The target is protein TonB from Catenovulum agarivorans, possibly just one domain of it. In Gram-negative bacteria, TonB relays energy to outer-membrane transporters.

Target sequence: MKIFVLLLTSTLSFASLTANAKVYLASELTADVQPIVRVAPRYPAKAARNGVIGHVALKFVINEYGAVTNVEVTESMPEGVFDREAIKAVSKWKYKPAIIDGAPVKVMQETRLDFSLGK

Starting binder, a nanobody: QVQLVETGGGLVQTGGSLRLSCKASGRGFSNYDMGWFRQAPGKERDFVAKIDFSGSSTTYADSVKGRFTISRDNASNMVYLLMNNLKPEDTAVYYCAALRDFSFNSENEEYYNYWGQGTQVTVSS

The predicted pose of the binder on its target:
Amino acid sequence: MKIFVLLLTSTLSFASLTANAKVYLASELTADVQPIVRVAPRYPAKAARNGVIGHVALKFVINEYGAVTNVEVTESMPEGVFDREAIKAVSKWKYKPAIIDGAPVKVMQETRLDFSLGK
Amino acid sequence: QVQLVETGGGLVQTGGSLRLSCKASGRGFSNYDMGWFRQAPGKERDFVAKIDFSGSSTTYADSVKGRFTISRDNASNMVYLLMNNLKPEDTAVYYCAALRDFSFNSENEEYYNYWGQGTQVTVSS
């Protein structure tokens, strides 16, 4: 009697985790990136009490799942005052995955958050 | 990056209705919060309404709340302002505007990056 043991295929999903695909610029896409969730930052309490206003410019990567990664501050005014809250907010943003040639891709995006008092 | 053109202005009687349209062309419309502002003769430009990028959150000036409705259609790159129960004090040039990024003070015109040329609305007694 011949019993063939089926070999398990317990593989392979891992290979895709090590491939790090190109990060596209938004200008290289044929369609605009499409946000799904954009959480607003909190106003830092000390800055609000002291009447401090300013802005933070950031860049980040939208990954193949539409999640935000690699958040970096590229400019802030005043330096260091709003950065933490801006990073926390942008890190929670979600996008529809961008598709090129039928496959999801990473896209670099930029944004600016203005911190002002009043409405 | 985006160009905005308003249409639908005109002359209407007090109590009447009008719908303004704003067509956006260029890239990035689905990322912008969109607003309507208006400027009466001799006045500063005032906030009217804002709708967020997704269409799920709206804000209105107190003077128009309950009478005006902002909406958007991201598939056609359109923003609308439905104006009901119009009053003579609603007479103004109405502007569509786009806020590219985030601002805590989104009722302040200085944070809007792109502007249409405006459409006149005149409400007669």

Numbering is sequential along each chain, with no antibody scheme. The site lies mainly on the target's loop from Leu29 to Tyr43 and its strand from Gln109 to Phe115, with Ser116 just beyond. Nothing here is measured: all structures and effects on binding are predicted. Each mutant is compared with the template, the best design up to that point.

## Mutant 1: position 105

Problem: Asn105 in the binder's CDR3 hydrogen-bonds through its backbone to target Ser116. Is Asn105→Asp a help, a hindrance, or neither?

Solution: Neither, by prediction, and the template stays. Aspartate keeps the same bond, which probably depends little on the side chain.

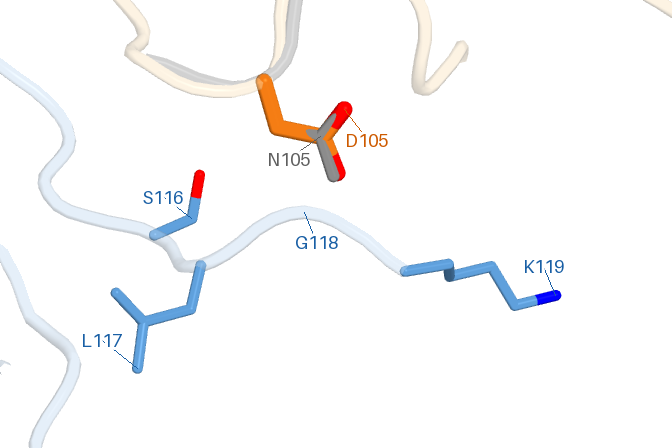
Asn105→Asp beside target Ser116 and Lys119, with the old side chain gray, the new one orange and target residues blue. These views use one predicted model apiece and draw its polar contacts as dashes; the discussion ignores those that don't recur across predictions.

## Mutant 2: position 104

Problem: Binder Phe104, in CDR3, rests against target Pro41, Tyr43 and Phe115 and pairs its backbone with Asp114. Before Phe104→Leu goes on the order sheet, does it hurt binding?

Solution: Yes, predicted binding suffers, so phenylalanine stays. Leucine keeps the other contacts but misses Pro41. A broad, flat ring probably spans this nonpolar patch better.

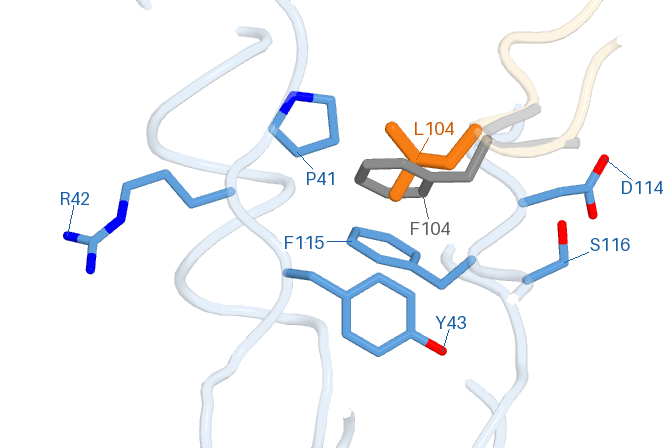
Phe104→Leu near target Pro41, Tyr43 and Phe115.

## Mutant 3: position 102

Problem: Binder Phe102, in CDR3, covers target Ala40, Pro41 and Leu113, and its backbone pairs with Arg112 and Asp114. Is binding lost with Phe102→Val?

Solution: Yes, computed binding declines, and the mutant is dropped. Only the Leu113 contact survives. Valine seems too short to fill the space, which may also loosen the backbone pairing.

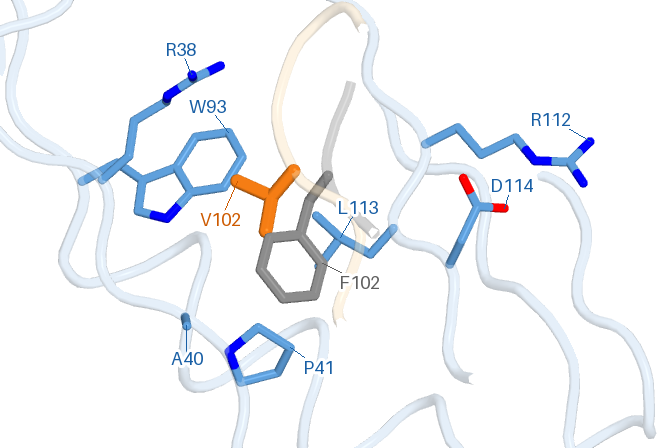
Phe102→Val near target Ala40, Pro41 and Leu113.

## Mutant 4: CDR1 and CDR3

Problem: Binder Asn31, in CDR1, touches target Pro35 and hydrogen-bonds with Val33 and Arg38. Phe102 covers target Ala40, Pro41 and Leu113, Ser103 grazes Asp114 and Ser116, and Asn105 bonds to Ser116. How does Asn31→Leu/Phe102→Trp/Ser103→Thr/Asn105→Asp compare with the template?

Solution: It is predicted to outperform the template and takes its place. Leu31 lies against target Val33 and Pro35, keeping the backbone bond to Arg38. Trp102 retains phenylalanine's contacts, while Thr103 and Asp105 only brush the target. Binder Asp101 loses a hydrogen bond to target Thr111, and binder Tyr111 loses touch with Ser116. More nonpolar surface may be buried, but no single replacement can be credited.

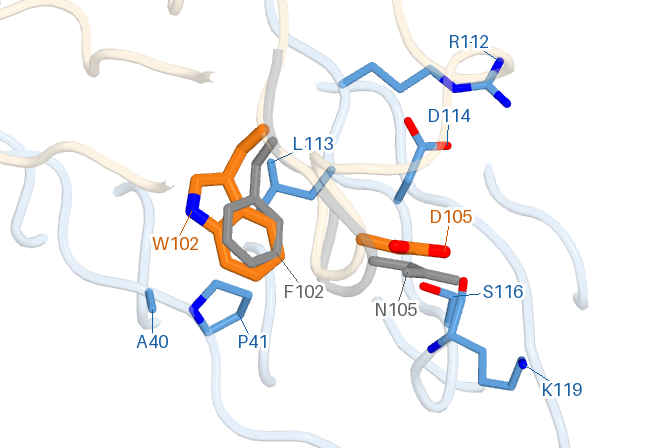
Phe102→Trp and Asn105→Asp with target Ala40, Pro41, Leu113 and Ser116.

## Mutant 5: position 104

Problem: Binder Phe104 still sits against target Pro41, Tyr43 and Phe115. Does Phe104→Tyr compromise binding?

Solution: Yes, modelled binding is compromised, and the template stands. Tyrosine hydrogen-bonds to the backbone of target Pro41 and Tyr43 and touches Ser116, but no longer packs against Pro41. The new bonds may not repay the cost of taking a hydroxyl out of water.

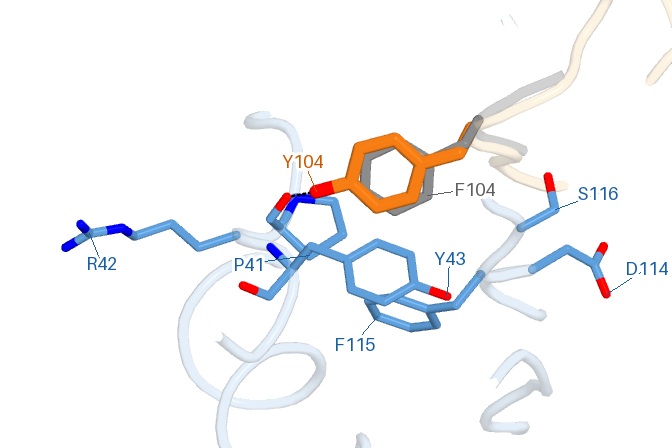
Phe104→Tyr with target Pro41, Tyr43, Phe115 and Ser116.

## Mutant 6: position 104

Problem: With binder Phe104 on that same patch, what is the verdict on Phe104→Trp: help, hindrance, or neither?

Solution: A predicted hindrance, so it is set aside. Tryptophan keeps target Tyr43 and Phe115 but trades Pro41 for Arg42. Leucine, tyrosine and tryptophan all give up packing against Pro41, suggesting a close fit to phenylalanine's shape.

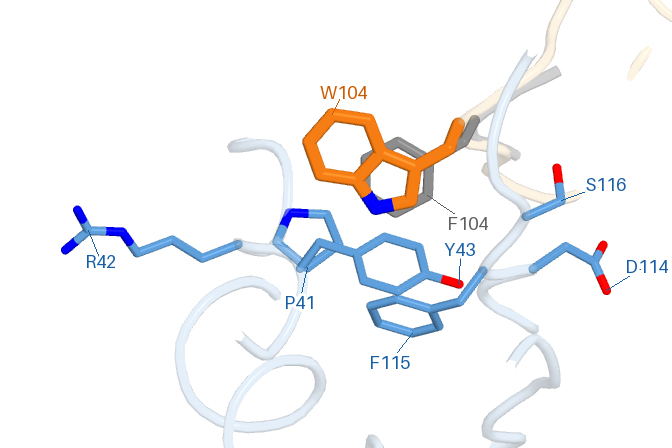
Phe104→Trp with target Pro41, Arg42, Tyr43 and Phe115.

## Mutant 7: CDR1 and position 105

Problem: Binder Arg27 forms a salt bridge with target Asp32 and bonds to the backbone of Ala26, Leu29 and Ala31. Binder Phe29 grazes Asp32, Ser30 bonds to Val33 and touches Gln34, and Asp105 brushes Ser116, Gly118 and Lys119. Would ordering Arg27→His/Phe29→Tyr/Ser30→Tyr/Asp105→Tyr mean weaker binding?

Solution: Yes, predicted binding suffers badly, and the mutant is rejected. It cannot be placed reliably on the target, so its contacts are unknown. Losing arginine's reach and charge is one plausible cause, but the four effects cannot be separated.

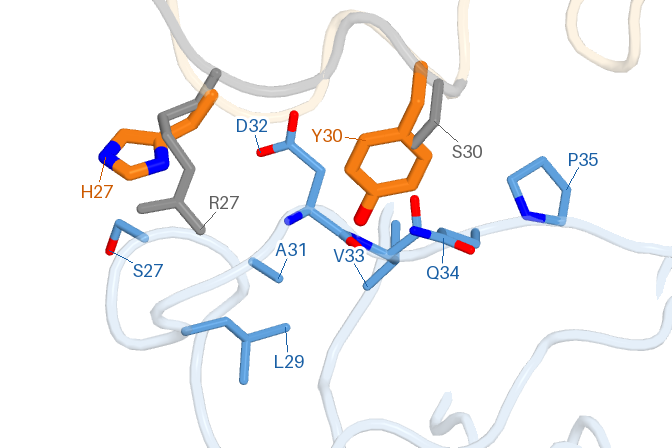
Arg27→His and Ser30→Tyr, overlaid on the template's pose, near target Leu29, Asp32 and Val33.

## Mutant 8: position 53

Problem: Binder Phe53, in CDR2, lies across target Pro35, Ile36 and Arg38. Does Phe53→Leu cost binding?

Solution: Yes, computed binding declines steeply, so phenylalanine stays. Leucine misses target Ile36, and binder Leu31 loses its backbone bond to Arg38. The ring probably both covers this loop and steadies the neighbouring contacts.

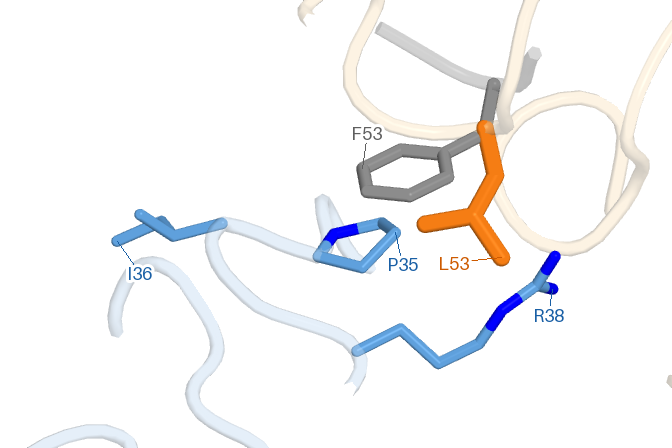
Phe53→Leu with target Pro35, Ile36 and Arg38.

## Mutant 9: position 103

Problem: Binder Thr103, in CDR3, only skims target Asp114. How does Thr103→Val measure up to the template?

Solution: It is expected to match the template, which is kept. Valine packs against target Asp114 and binder Asp105 regains a backbone bond to Ser116, but binder Asp101 comes close to the like-charged Asp114. These small changes may cancel.

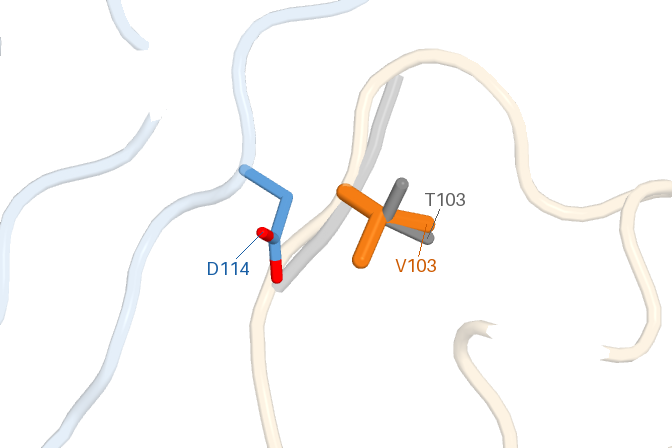
Thr103→Val beside target Asp114.

## Mutant 10: position 53

Problem: Binder Phe53 still covers target Pro35, Ile36 and Arg38. Is binding compromised by Phe53→Arg?

Solution: Yes, severely in the prediction, and the mutant is discarded. No dependable pose emerges. Arginine presumably suits the nonpolar surface poorly and brings a positive charge near target Arg38.

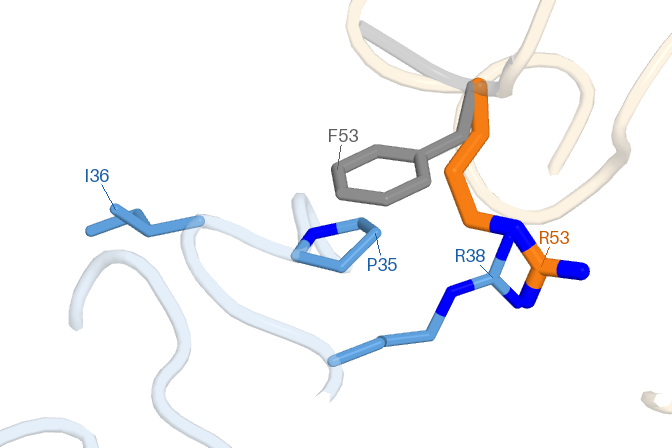
Phe53→Arg, overlaid on the template's pose, with target Pro35, Ile36 and Arg38.

## Mutant 11: position 111

Problem: Binder Tyr111, in CDR3, leans on target Asp114. Does Tyr111→Arg help, hinder, or do neither?

Solution: It is predicted to help, and this mutant becomes the template. Arginine keeps the contact and adds a salt bridge, while binder Thr103 now touches and hydrogen-bonds to Asp114 too. A positive charge probably complements this acidic spot.

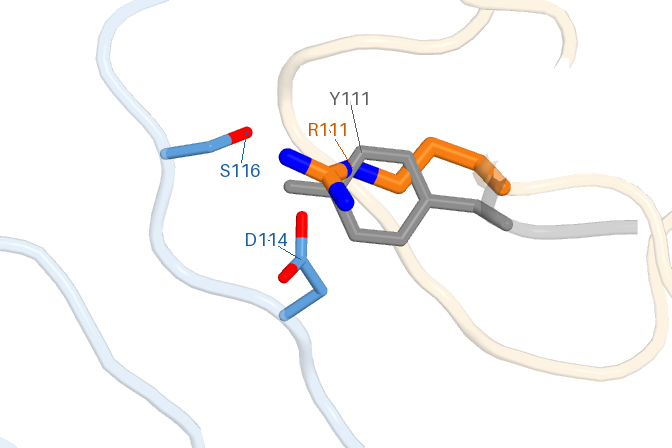
Tyr111→Arg with target Asp114 and Ser116.

## Mutant 12: position 28

Problem: Binder Gly28, in CDR1, hydrogen-bonds through its backbone to target Asp32. Before Gly28→Leu is ordered, does it hurt binding?

Solution: Yes, modelled binding suffers, so glycine stays. Leucine keeps the bond and adds packing against Asp32, so the contacts do not explain the loss. The loop may need glycine's backbone freedom.

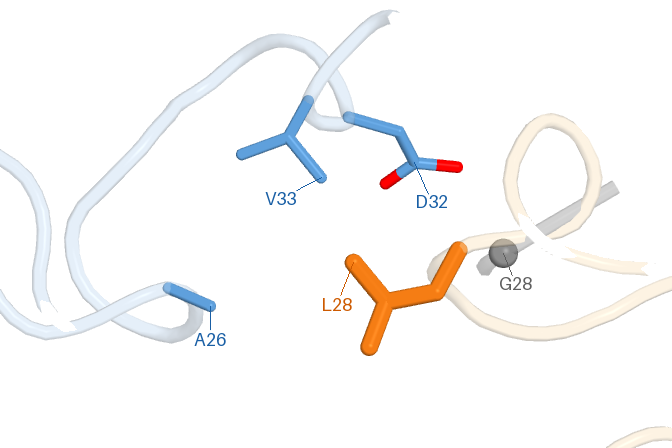
Gly28→Leu near target Ala26, Asp32 and Val33.

## Mutant 13: position 101

Problem: Binder Asp101, in CDR3, touches target Arg112 and forms a salt bridge with it. Is binding lost with Asp101→Tyr?

Solution: No, predicted binding improves, making this the new template. Tyrosine lies against target Thr111 and Arg112, and binder Asp105 gains a hydrogen bond to Ser116. The Arg112 salt bridge goes, as do the bonds from binder Thr103 and Arg111 to target Asp114. Covering the strand with a ring, and perhaps removing a negative charge near Asp114, seems to outweigh those losses.

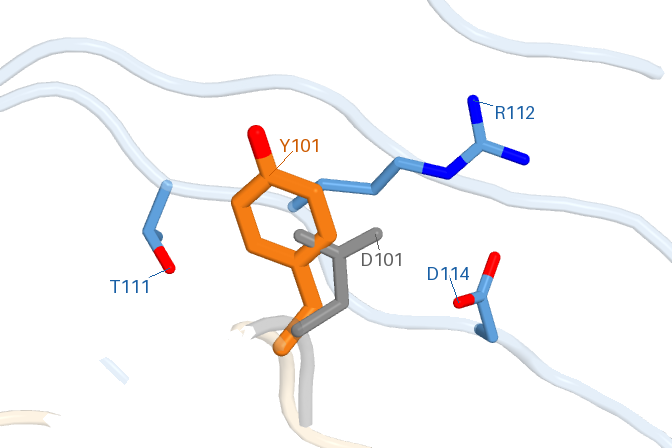
Asp101→Tyr with target Thr111, Arg112 and Asp114.

## Mutant 14: position 30

Problem: Binder Ser30, in CDR1, hydrogen-bonds to the backbone of target Val33. How does Ser30→His fare against the template?

Solution: It is predicted to roughly match it, and serine stays. Histidine loses the bond and only grazes target Asp32 through Pro35, suggesting that the bond contributes little.

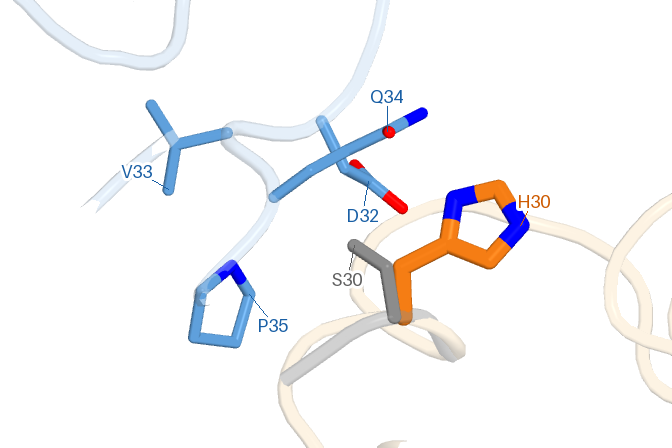
Ser30→His alongside target Asp32, Val33, Gln34 and Pro35.

## Mutant 15: position 31

Problem: Binder Leu31 rests on target Val33 and Pro35, with a backbone bond to Arg38. Does Leu31→Asp compromise binding?

Solution: No, computed binding is essentially intact, and the template is unchanged. Aspartate keeps those contacts and hydrogen-bonds to target Gln109, while binder Arg27 gains a bond to Ala26. The position apparently accepts polar and nonpolar side chains alike.

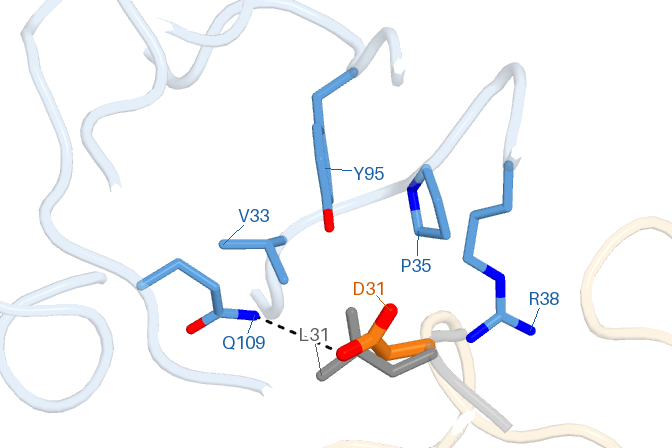
Leu31→Asp with target Val33, Pro35, Arg38 and Gln109.

## Mutant 16: position 33 and CDR3

Problem: Binder Asp33, in CDR1, forms a salt bridge with target Arg38. Trp102 and Phe104 cover the patch around target Pro41, and Arg111 now only brushes Asp114 and Ser116. Is Asp33→Ser/Trp102→Ala/Phe104→Asp/Arg111→Lys a help, a hindrance, or neither?

Solution: A large predicted hindrance, and it is not kept. The model finds no convincing placement. Removing both rings is a likely cause, given the earlier losses at 102 and 104, though the replacements are not tested singly.

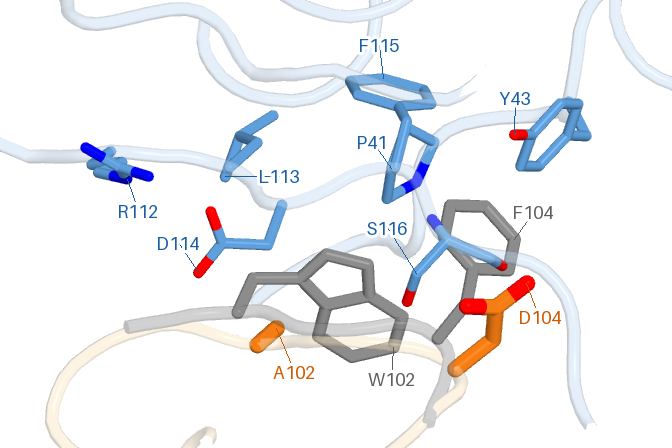
Trp102→Ala and Phe104→Asp, overlaid on the template's pose, with target Pro41, Tyr43, Leu113 and Phe115.

## The final design

The best design is mutant 13, carrying Asn31→Leu/Asp101→Tyr/Phe102→Trp/Ser103→Thr/Asn105→Asp/Tyr111→Arg. It is predicted to bind far better than the starting nanobody, with a confidently modelled interface.

Final sequence: QVQLVETGGGLVQTGGSLRLSCKASGRGFSLYDMGWFRQAPGKERDFVAKIDFSGSSTTYADSVKGRFTISRDNASNMVYLLMNNLKPEDTAVYYCAALRYWTFDSENEERYNYWGQGTQVTVSS

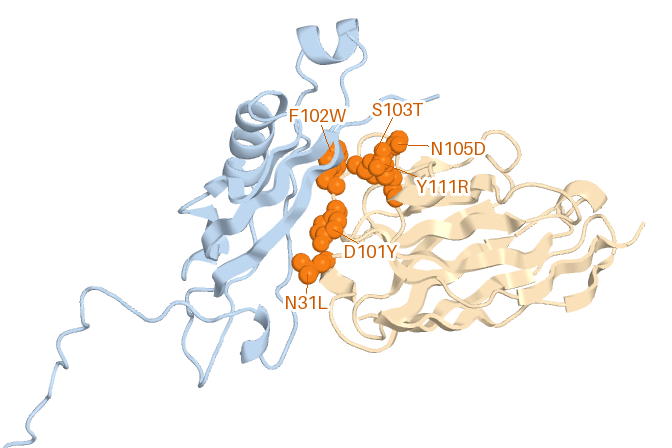
The whole final complex, with the target pale blue, the binder pale orange and side chains that differ from the start as orange spheres.

## What this target wants

The predictions favor aromatic rings at four binder positions: phenylalanine at 53 over target Pro35, Ile36 and Arg38; tyrosine at 101 on Thr111 and Arg112; tryptophan or phenylalanine at 102 over Ala40, Pro41 and Leu113; and phenylalanine at 104 against Pro41, Tyr43 and Phe115. The backbone at 102 and 104 pairs with target Asp114.

They also favor glycine at binder position 28 and arginine at 111, although the latter's salt bridge does not persist. Binder Arg27 and Asp33 pair with target Asp32 and Arg38 and look worth keeping, but neither is tested alone. Binder positions 30, 31, 103 and 105 each tolerate the single replacement tried.

The predictions argue against shrinking the rings at 53, 102 or 104, putting a positive charge at 53, enlarging or hydroxylating the ring at 104, and adding bulk at 28. Here, a good fit over the target's surface appears to count for more than extra hydrogen bonds.